# Substitutions in a nanobody designed against glutaredoxin

The target was glutaredoxin from Actinomycetes: MPESAGTGRAVTLLVRERCHLCDVALAEVREVCGELGVPWSTEDVDADPEQRAEYGDRVPVILVDGVEHGYWKVEPDRLRAALTR

The starting nanobody, numbered sequentially rather than by an antibody scheme, was: EVQLVESGGGVVQPGGSLRLSCAASGFIFRYNDMHWVRQAPGKGPEWVSSILPLSGYTLYADSVKGRFTISRDNSKNTLYLQMNSLRPEDTALYYCARTKYGISYYELELELIDYSSQGTLVTVSS

Modelled complex:
């Protein structure tokens, strides 16, 4: 489901090649989003120069509905709260 | 720029084996769920198998469990399907696919596919 549809929540995890923190974050995003039925995706931060400039120094970045929610680590309870209101 | 290119199809006798490969480019392969789908002549597409990133958790349609093995090599950006004990009903066009969103330990809903390969024909006949 696209984030811009406005009918539900979506999570995007900005990631990079060779990124150990990204591995951990992906597993946690998958678990929380799977539990709640929320669609989630990954995007390569380095594939878009504007994303790289804005986020490249703090990957992985967690976006909820396109808005920065956190970075480096997923905090599961905080993410659940953001996704459930 | 996302590309999926499969290979390995062919003609094989019942009970035989084939290994399909799918080379991926244009995205970070290791962070994406990857899938195999098949379409038999005159039928709609049928989900076959999925493999999740990192943990490598695998899912199979009941019709192929115990006979097919999905795997991936993240260093080569390549997805595989090892098909053993092939039967005539496995005859189909097989293609690999990516979904836009990660799946959550369920069988794939085909409408979630955003990119697929063109397909390689597997024919199982005497």
């Amino acid at each position: 489901m696209p984030e811009s549809a406005g009918t539900g929540r979506a999570v995007t995890l900005l990631v990079r090649e060779r990124c150990h923190l990204c591995d951990v974050a992906l597993a946690e995003v998958r678990e929380v989003c799977g539990e709640l039925g929320v669609p989630w995706s990954t995007e390569d931060v380095d594939a878009d120069p504007e994303q790289r400039a804005e986020y490249g120094d703090r990957v992985p970045v967690i976006l909820v509905d396109g808005v920065e929610h956190g970075y480096w680590k997923v905090e599961p309870d905080r993410l659940r709260a953001a996704l459930t209101r | 720029e996302v590309q999926l290119v499969e290979s390995g199809g062919g003609v094989v006798q019942p009970g035989g084996s084939l290994r399909l490969s799918c080379a991926a480019s244009g995205f970070i392969f290791r962070y994406n769920d990857m899938h195999w789908v098949r379409q038999a002549p005159g039928k709609g597409p049928e989900w076959v198998s999925s493999i999740l990133p990192l943990s490598g958790y695998t899912l199979y349609a009941d019709s192929v469990k115990g006979r097919f093995t999905i795997s991936r090599d993240n260093s080569k950006n390549t997805l595989y399907l090892q098909m053993n004990s092939l039967r005539p009903e496995d005859t189909a066009l097989y293609y690999c696919a990516r979904t836009k969103y990660g799946i959550s330990y369920y069988e794939l809903e085909l409408e979630l596919i955003d990119y697929s390969s063109q397909g390689t024909l597997v024919t199982v006949s005497s």

All the structures and outcomes here were computed, not measured, and real binding may differ.

## Serine 104 to alanine

Against the starting design, our first baseline, serine 104 to alanine was predicted to be about equivalent. Neither side chain made lasting contact with the target, and serine stayed.

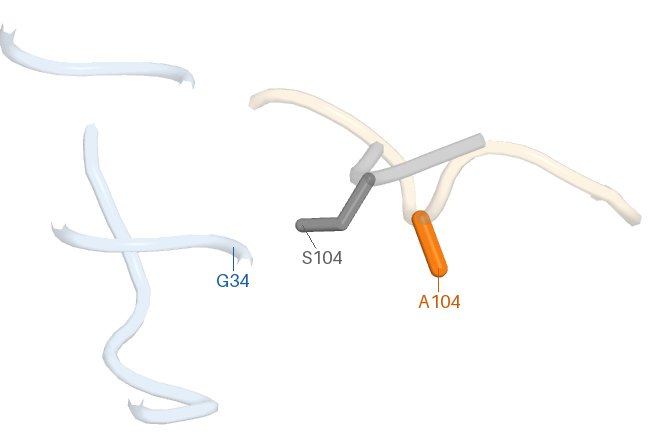
Serine 104 to alanine, with the old side chain gray, the new one orange and target Gly34 blue. Throughout, dashed lines are the polar contacts of just the one model drawn; the text goes by what most predictions agree on, which may be fewer bonds.

## Tyrosine 101 to alanine

In the tyrosine 101 to alanine mutant, predicted recognition of the target was far poorer. The ring had rested on target Pro39, Trp40 and Ser41, where a loop enters a strand. A methyl group probably could not cover that surface, and no reliable complex emerged.

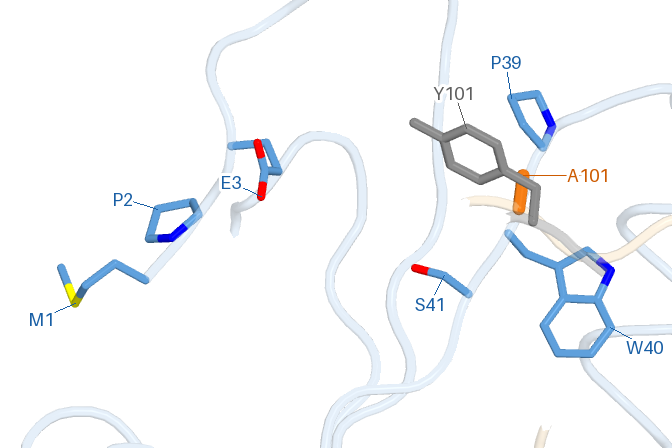
Tyrosine 101 to alanine, with target Pro39, Trp40 and Ser41.

## Asparagine 32 to tyrosine, tyrosine 101 to isoleucine, leucine 112 to aspartate

The predicted effect of these substitutions was weaker binding. Of the original binder residues, only Tyr101 had made substantial contact, while Asn32 grazed target Thr42 and Leu112 had no steady partner. The mutant's placement was uncertain, and no single substitution could be blamed.

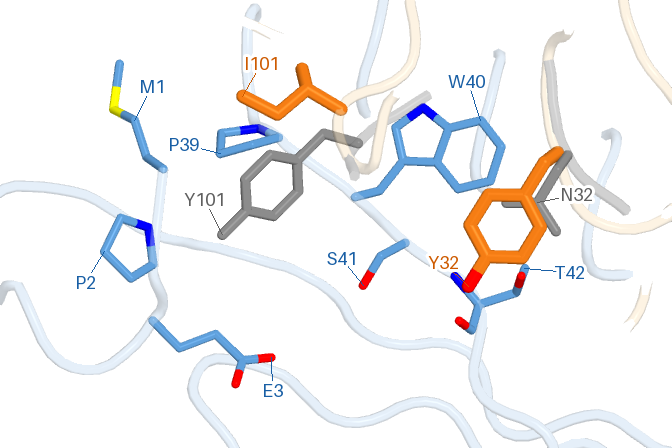
Tyrosine 101 to isoleucine and asparagine 32 to tyrosine, overlaid on the baseline pose near target Pro39 through Thr42.

## Isoleucine 28 to asparagine

For isoleucine 28 to asparagine, the predicted binding outlook was strongly negative. Isoleucine had lain against target Arg16, Glu17 and Asp44, whereas the mutant found no convincing position. Even charged residues have nonpolar carbons, which may explain why a hydrophobic neighbour suited them.

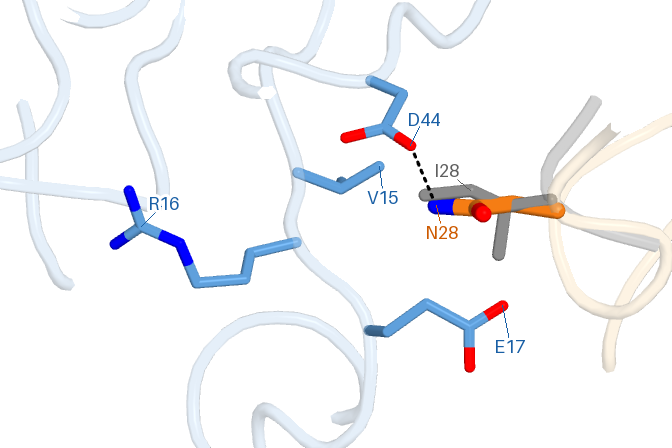
Isoleucine 28 to asparagine, with target Arg16, Glu17 and Asp44.

## Glycine 102 to proline

With glycine 102 to proline, the modelled grip loosened sharply. Glycine had formed a hydrogen bond, backbone to backbone, with Trp40 in a target strand. Proline lacks an amide hydrogen and restricts the backbone, and either could explain why docking became uncertain.

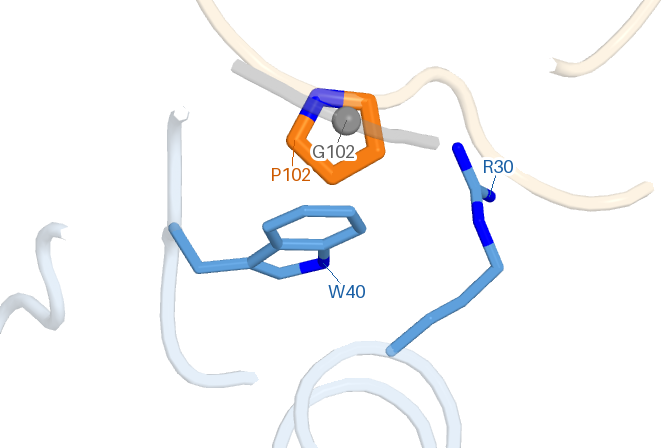
Glycine 102 to proline, with target Arg30 and Trp40.

## Tyrosine 101 to leucine, isoleucine 103 to leucine, serine 104 to alanine

Compared with the baseline, this mutant was predicted to be about equivalent, and it was not kept. Binder Leu101 retained only the contact with target Pro39, Leu103 brushed target Arg30 and Trp40, and Ala104 stayed unengaged. In this company, position 101 apparently did not need a ring.

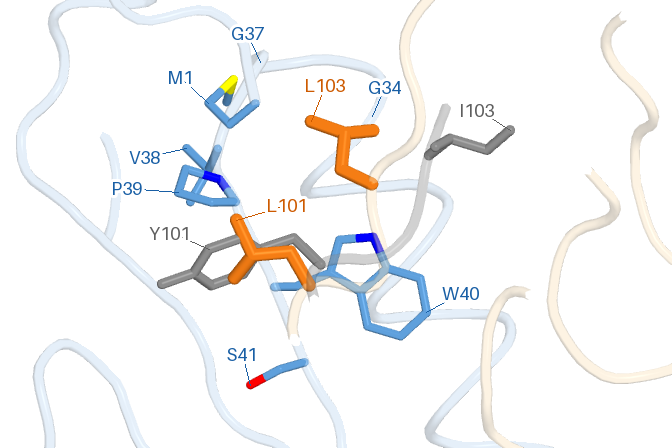
Tyrosine 101 to leucine and isoleucine 103 to leucine, with target Pro39, Trp40 and Ser41.

## Tyrosine 101 to asparagine

In the tyrosine 101 to asparagine mutant, computed recognition was much poorer, with no dependable binding arrangement. Asparagine resembles leucine in shape but is polar, suggesting that the patch around target Pro39 needed hydrophobic cover.

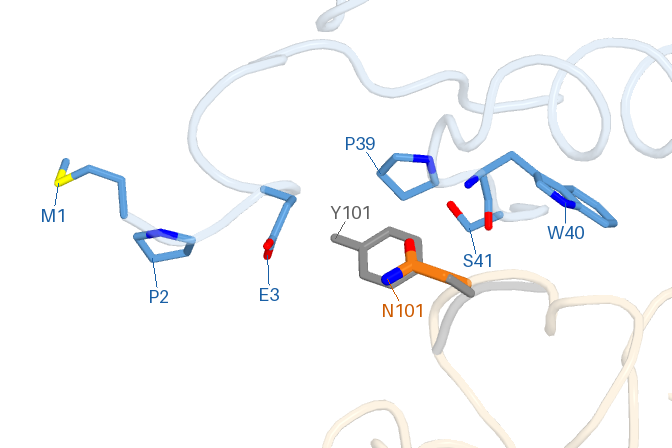
Tyrosine 101 to asparagine, with target Pro39, Trp40 and Ser41.

## Tyrosine 31 to leucine

Tyrosine 31 to leucine was predicted to make binding neither stronger nor weaker, so tyrosine stayed. It had contacted target Val15, Cys22, Asp23, Leu26 and Thr42, spanning helix and strands, and hydrogen-bonded to Asp23 and the Cys19 backbone. Leucine kept only the packing against Val15, Asp23 and Leu26, so those hydrogen bonds seemed dispensable.

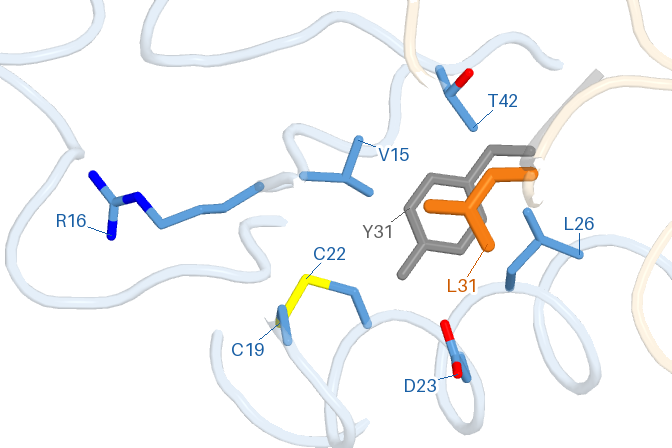
Tyrosine 31 to leucine, with target Val15, Cys19, Asp23 and Leu26.

## Tyrosine 31 to tryptophan

For tyrosine 31 to tryptophan, the computed outlook was very unfavorable. The nanobody could no longer be placed reliably, perhaps because the double ring was too bulky for the space by target Val15 and Leu26.

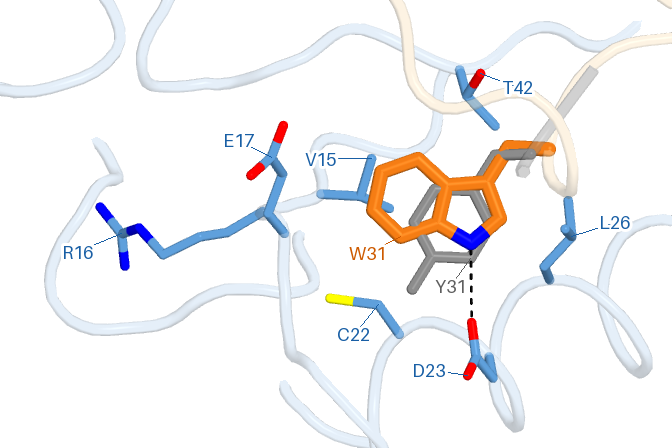
Tyrosine 31 to tryptophan, with target Val15, Cys22, Asp23 and Leu26.

## Isoleucine 103 to tryptophan

With isoleucine 103 to tryptophan, the predicted grip neither tightened nor loosened. Isoleucine had skimmed target Arg30, while tryptophan reached target Pro2. Binder Tyr101 and Leu112 also gained contacts at the target's amino terminus, but binder Leu52 lost target Arg30. The exchange brought no evident benefit, and the starting design remained the baseline.

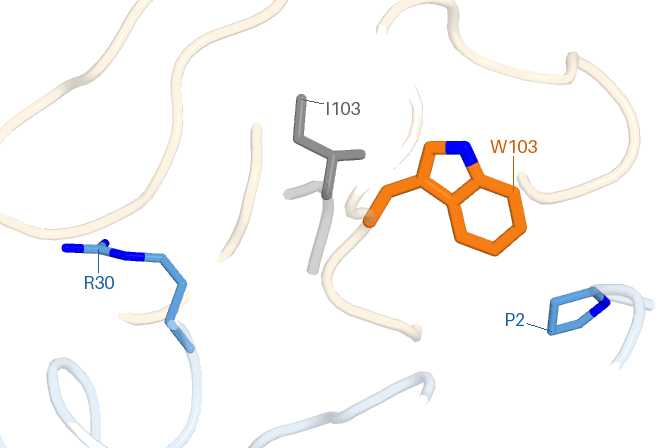
Isoleucine 103 to tryptophan, with target Pro2 and Arg30.

## Tyrosine 31 to phenylalanine, glutamate 109 to asparagine, leucine 112 to glutamate

Set against the baseline, this mutant was predicted to be better, and all three substitutions were carried forward. Binder Phe31 preserved tyrosine's packing without its hydrogen bonds, position 109 remained unengaged, and Glu112 just reached target Pro2. Elsewhere, binder Arg30 gained a hydrogen bond to the target Glu17 backbone, while binder Tyr101 lost target Pro39 and Trp40. No one substitution could take the credit.

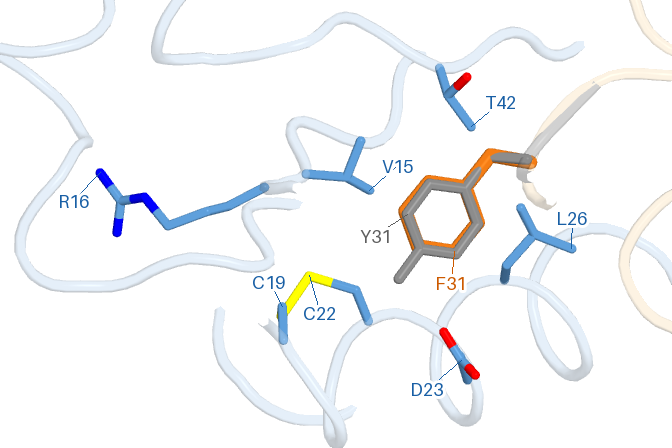
Tyrosine 31 to phenylalanine, with target Val15, Cys22, Asp23, Leu26 and Thr42.

## Proline 53 to alanine

In the proline 53 to alanine mutant, predicted recognition was better, making it the new baseline. Proline had leaned on target Leu26 and Trp40, with a backbone hydrogen bond to target Arg30, which alanine only grazed. However, binder Asp33 regained the starting design's salt bridge to that arginine, and binder Tyr101 recovered target Pro39 and Trp40. Perhaps the smaller residue let neighbouring loops settle.

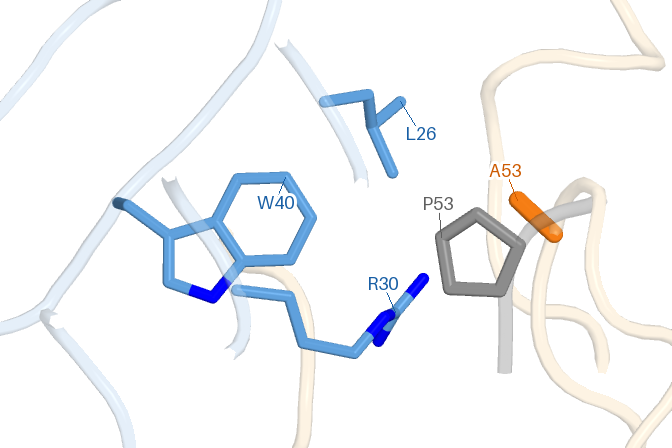
Proline 53 to alanine, with target Leu26, Arg30 and Trp40.

## Aspartate 33 to tyrosine, leucine 54 to histidine, isoleucine 103 to glutamine

The predicted effect here was much weaker binding, and no trustworthy complex emerged. The binder lost the charge that paired with target Arg30 and the leucine that covered Asp23 and Leu26 on the target helix. Binder Ile103 had also made a backbone hydrogen bond to that arginine, so any of the substitutions could have mattered.

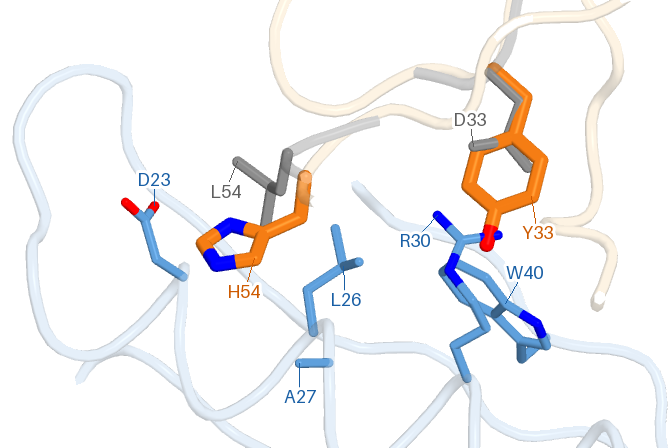
Leucine 54 to histidine and aspartate 33 to tyrosine, overlaid on the baseline pose near target Asp23, Leu26 and Arg30.

## Arginine 30 to isoleucine, phenylalanine 31 to histidine, tyrosine 101 to histidine

The predicted outlook for this combination was strongly negative, with its docking unresolved. Isoleucine could not reproduce binder Arg30's salt bridge to target Asp23, and the more polar histidines may have suited target Leu26 and Pro39 poorly. These effects could not be separated.

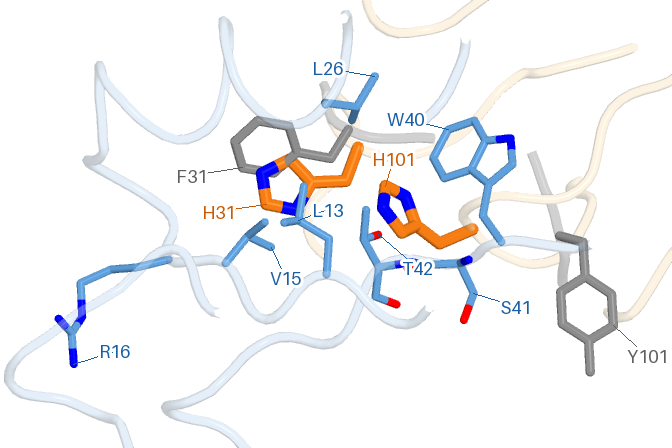
Phenylalanine 31 to histidine and tyrosine 101 to histidine, overlaid on the baseline pose near target Val15, Leu26 and Trp40.

## Arginine 30 to proline

With binder arginine 30 to proline, the modelled grip loosened. The salt bridge to target Asp23 and the hydrogen bond to the target Glu17 backbone disappeared, and proline offered no stable contact in return. That loss plausibly explained the decline.

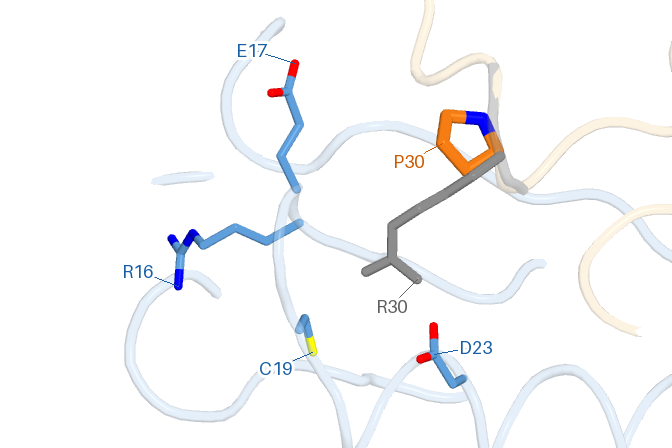
Binder arginine 30 to proline, with target Glu17 and Asp23.

## Isoleucine 28 to asparagine, aspartate 33 to tyrosine, lysine 100 to leucine

Relative to the baseline, this mutant was predicted to be far worse, and its position was unclear. Asparagine 28 had already been very damaging alone, and binder Asp33's salt bridge was now removed too. Binder Lys100 had only brushed target Trp40 and Ser41, and its part remained unknown.

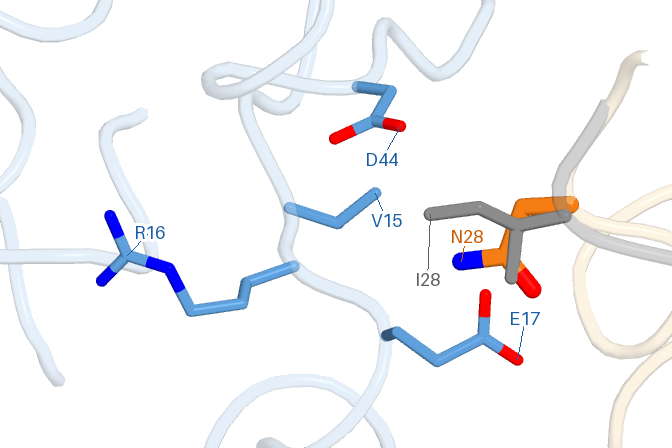
Isoleucine 28 to asparagine, overlaid on the baseline pose near target Arg16, Glu17 and Asp44.

## Phenylalanine 31 to isoleucine, leucine 52 to aspartate, leucine 54 to asparagine

In this mutant, computed recognition was far poorer, without a credible bound structure. Binder Leu52 had rested on target Arg30, and Leu54 on target Asp23 and Leu26. Polar replacements probably stripped hydrophobic cover from that helix, though branched isoleucine may also have fitted phenylalanine's space badly.

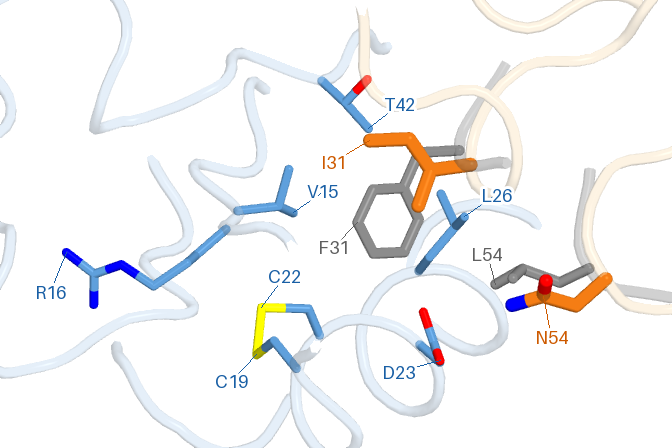
Phenylalanine 31 to isoleucine and leucine 54 to asparagine, with target Val15, Asp23 and Leu26.

## Phenylalanine 31 to tyrosine, tyrosine 101 to isoleucine, asparagine 109 to threonine

The expected effect of this set was weaker binding. Binder Tyr31 restored its hydrogen bonds and added a backbone one to target Thr42, but binder Arg30 lost its bond to target Glu17. Binder Ile101 held only target Pro39, and position 109 still had no partner. Extra hydrogen bonds did not guarantee a better prediction.

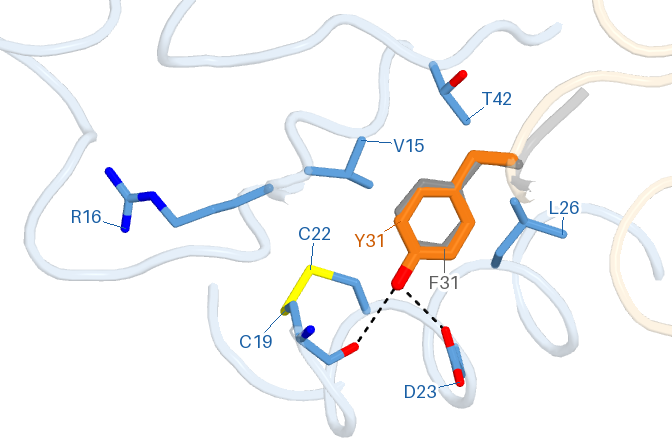
Phenylalanine 31 to tyrosine, with target Cys19, Asp23 and Thr42.

## Asparagine 32 to histidine

For asparagine 32 to histidine, the predicted binding outlook was positive, and the substitution was kept. Both residues only grazed target Thr42, so the contacts did not explain the gain.

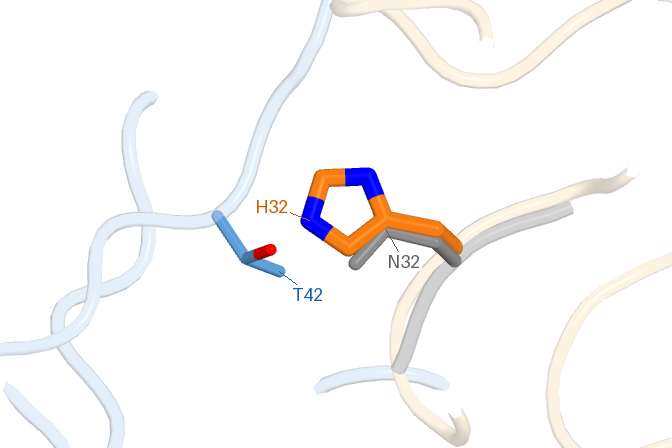
Asparagine 32 to histidine, with target Thr42.

## The resulting design and what the target wanted

That mutant was the best overall: EVQLVESGGGVVQPGGSLRLSCAASGFIFRFHDMHWVRQAPGKGPEWVSSILALSGYTLYADSVKGRFTISRDNSKNTLYLQMNSLRPEDTALYYCARTKYGISYYELNLEEIDYSSQGTLVTVSS

It carried Phe31, His32, Ala53, Asn109 and Glu112, had a confidently modelled interface, and was predicted to be far better than the start.

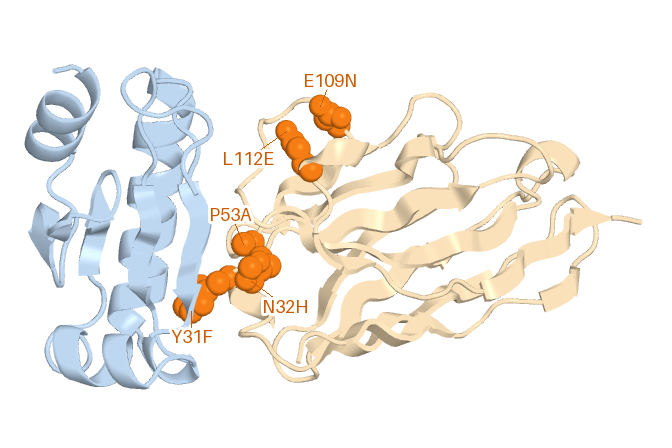
The final complex, with the target pale blue, the binder pale orange and the substituted side chains as orange spheres.

So what did the predictions favor? Along the target helix, they favored hydrophobic cover flanked by complementary charges. Binder position 31 suited phenylalanine, with tyrosine and leucine comparable to each other, while Leu52 and Leu54 supplied further packing. Binder Arg30 paired with target Asp23, and binder Asp33 with target Arg30, although positions 33, 52 and 54 were never changed alone.

Around the strands and loops, they favored hydrophobic Ile28 against target Arg16, Glu17 and Asp44, tyrosine or possibly leucine at binder position 101, and Gly102 for backbone pairing with target Trp40. Binder Ala53 and His32 helped despite little direct contact.

The predictions argued against tryptophan at binder position 31, asparagine at 28, alanine or asparagine at 101, and proline at 30 or 102.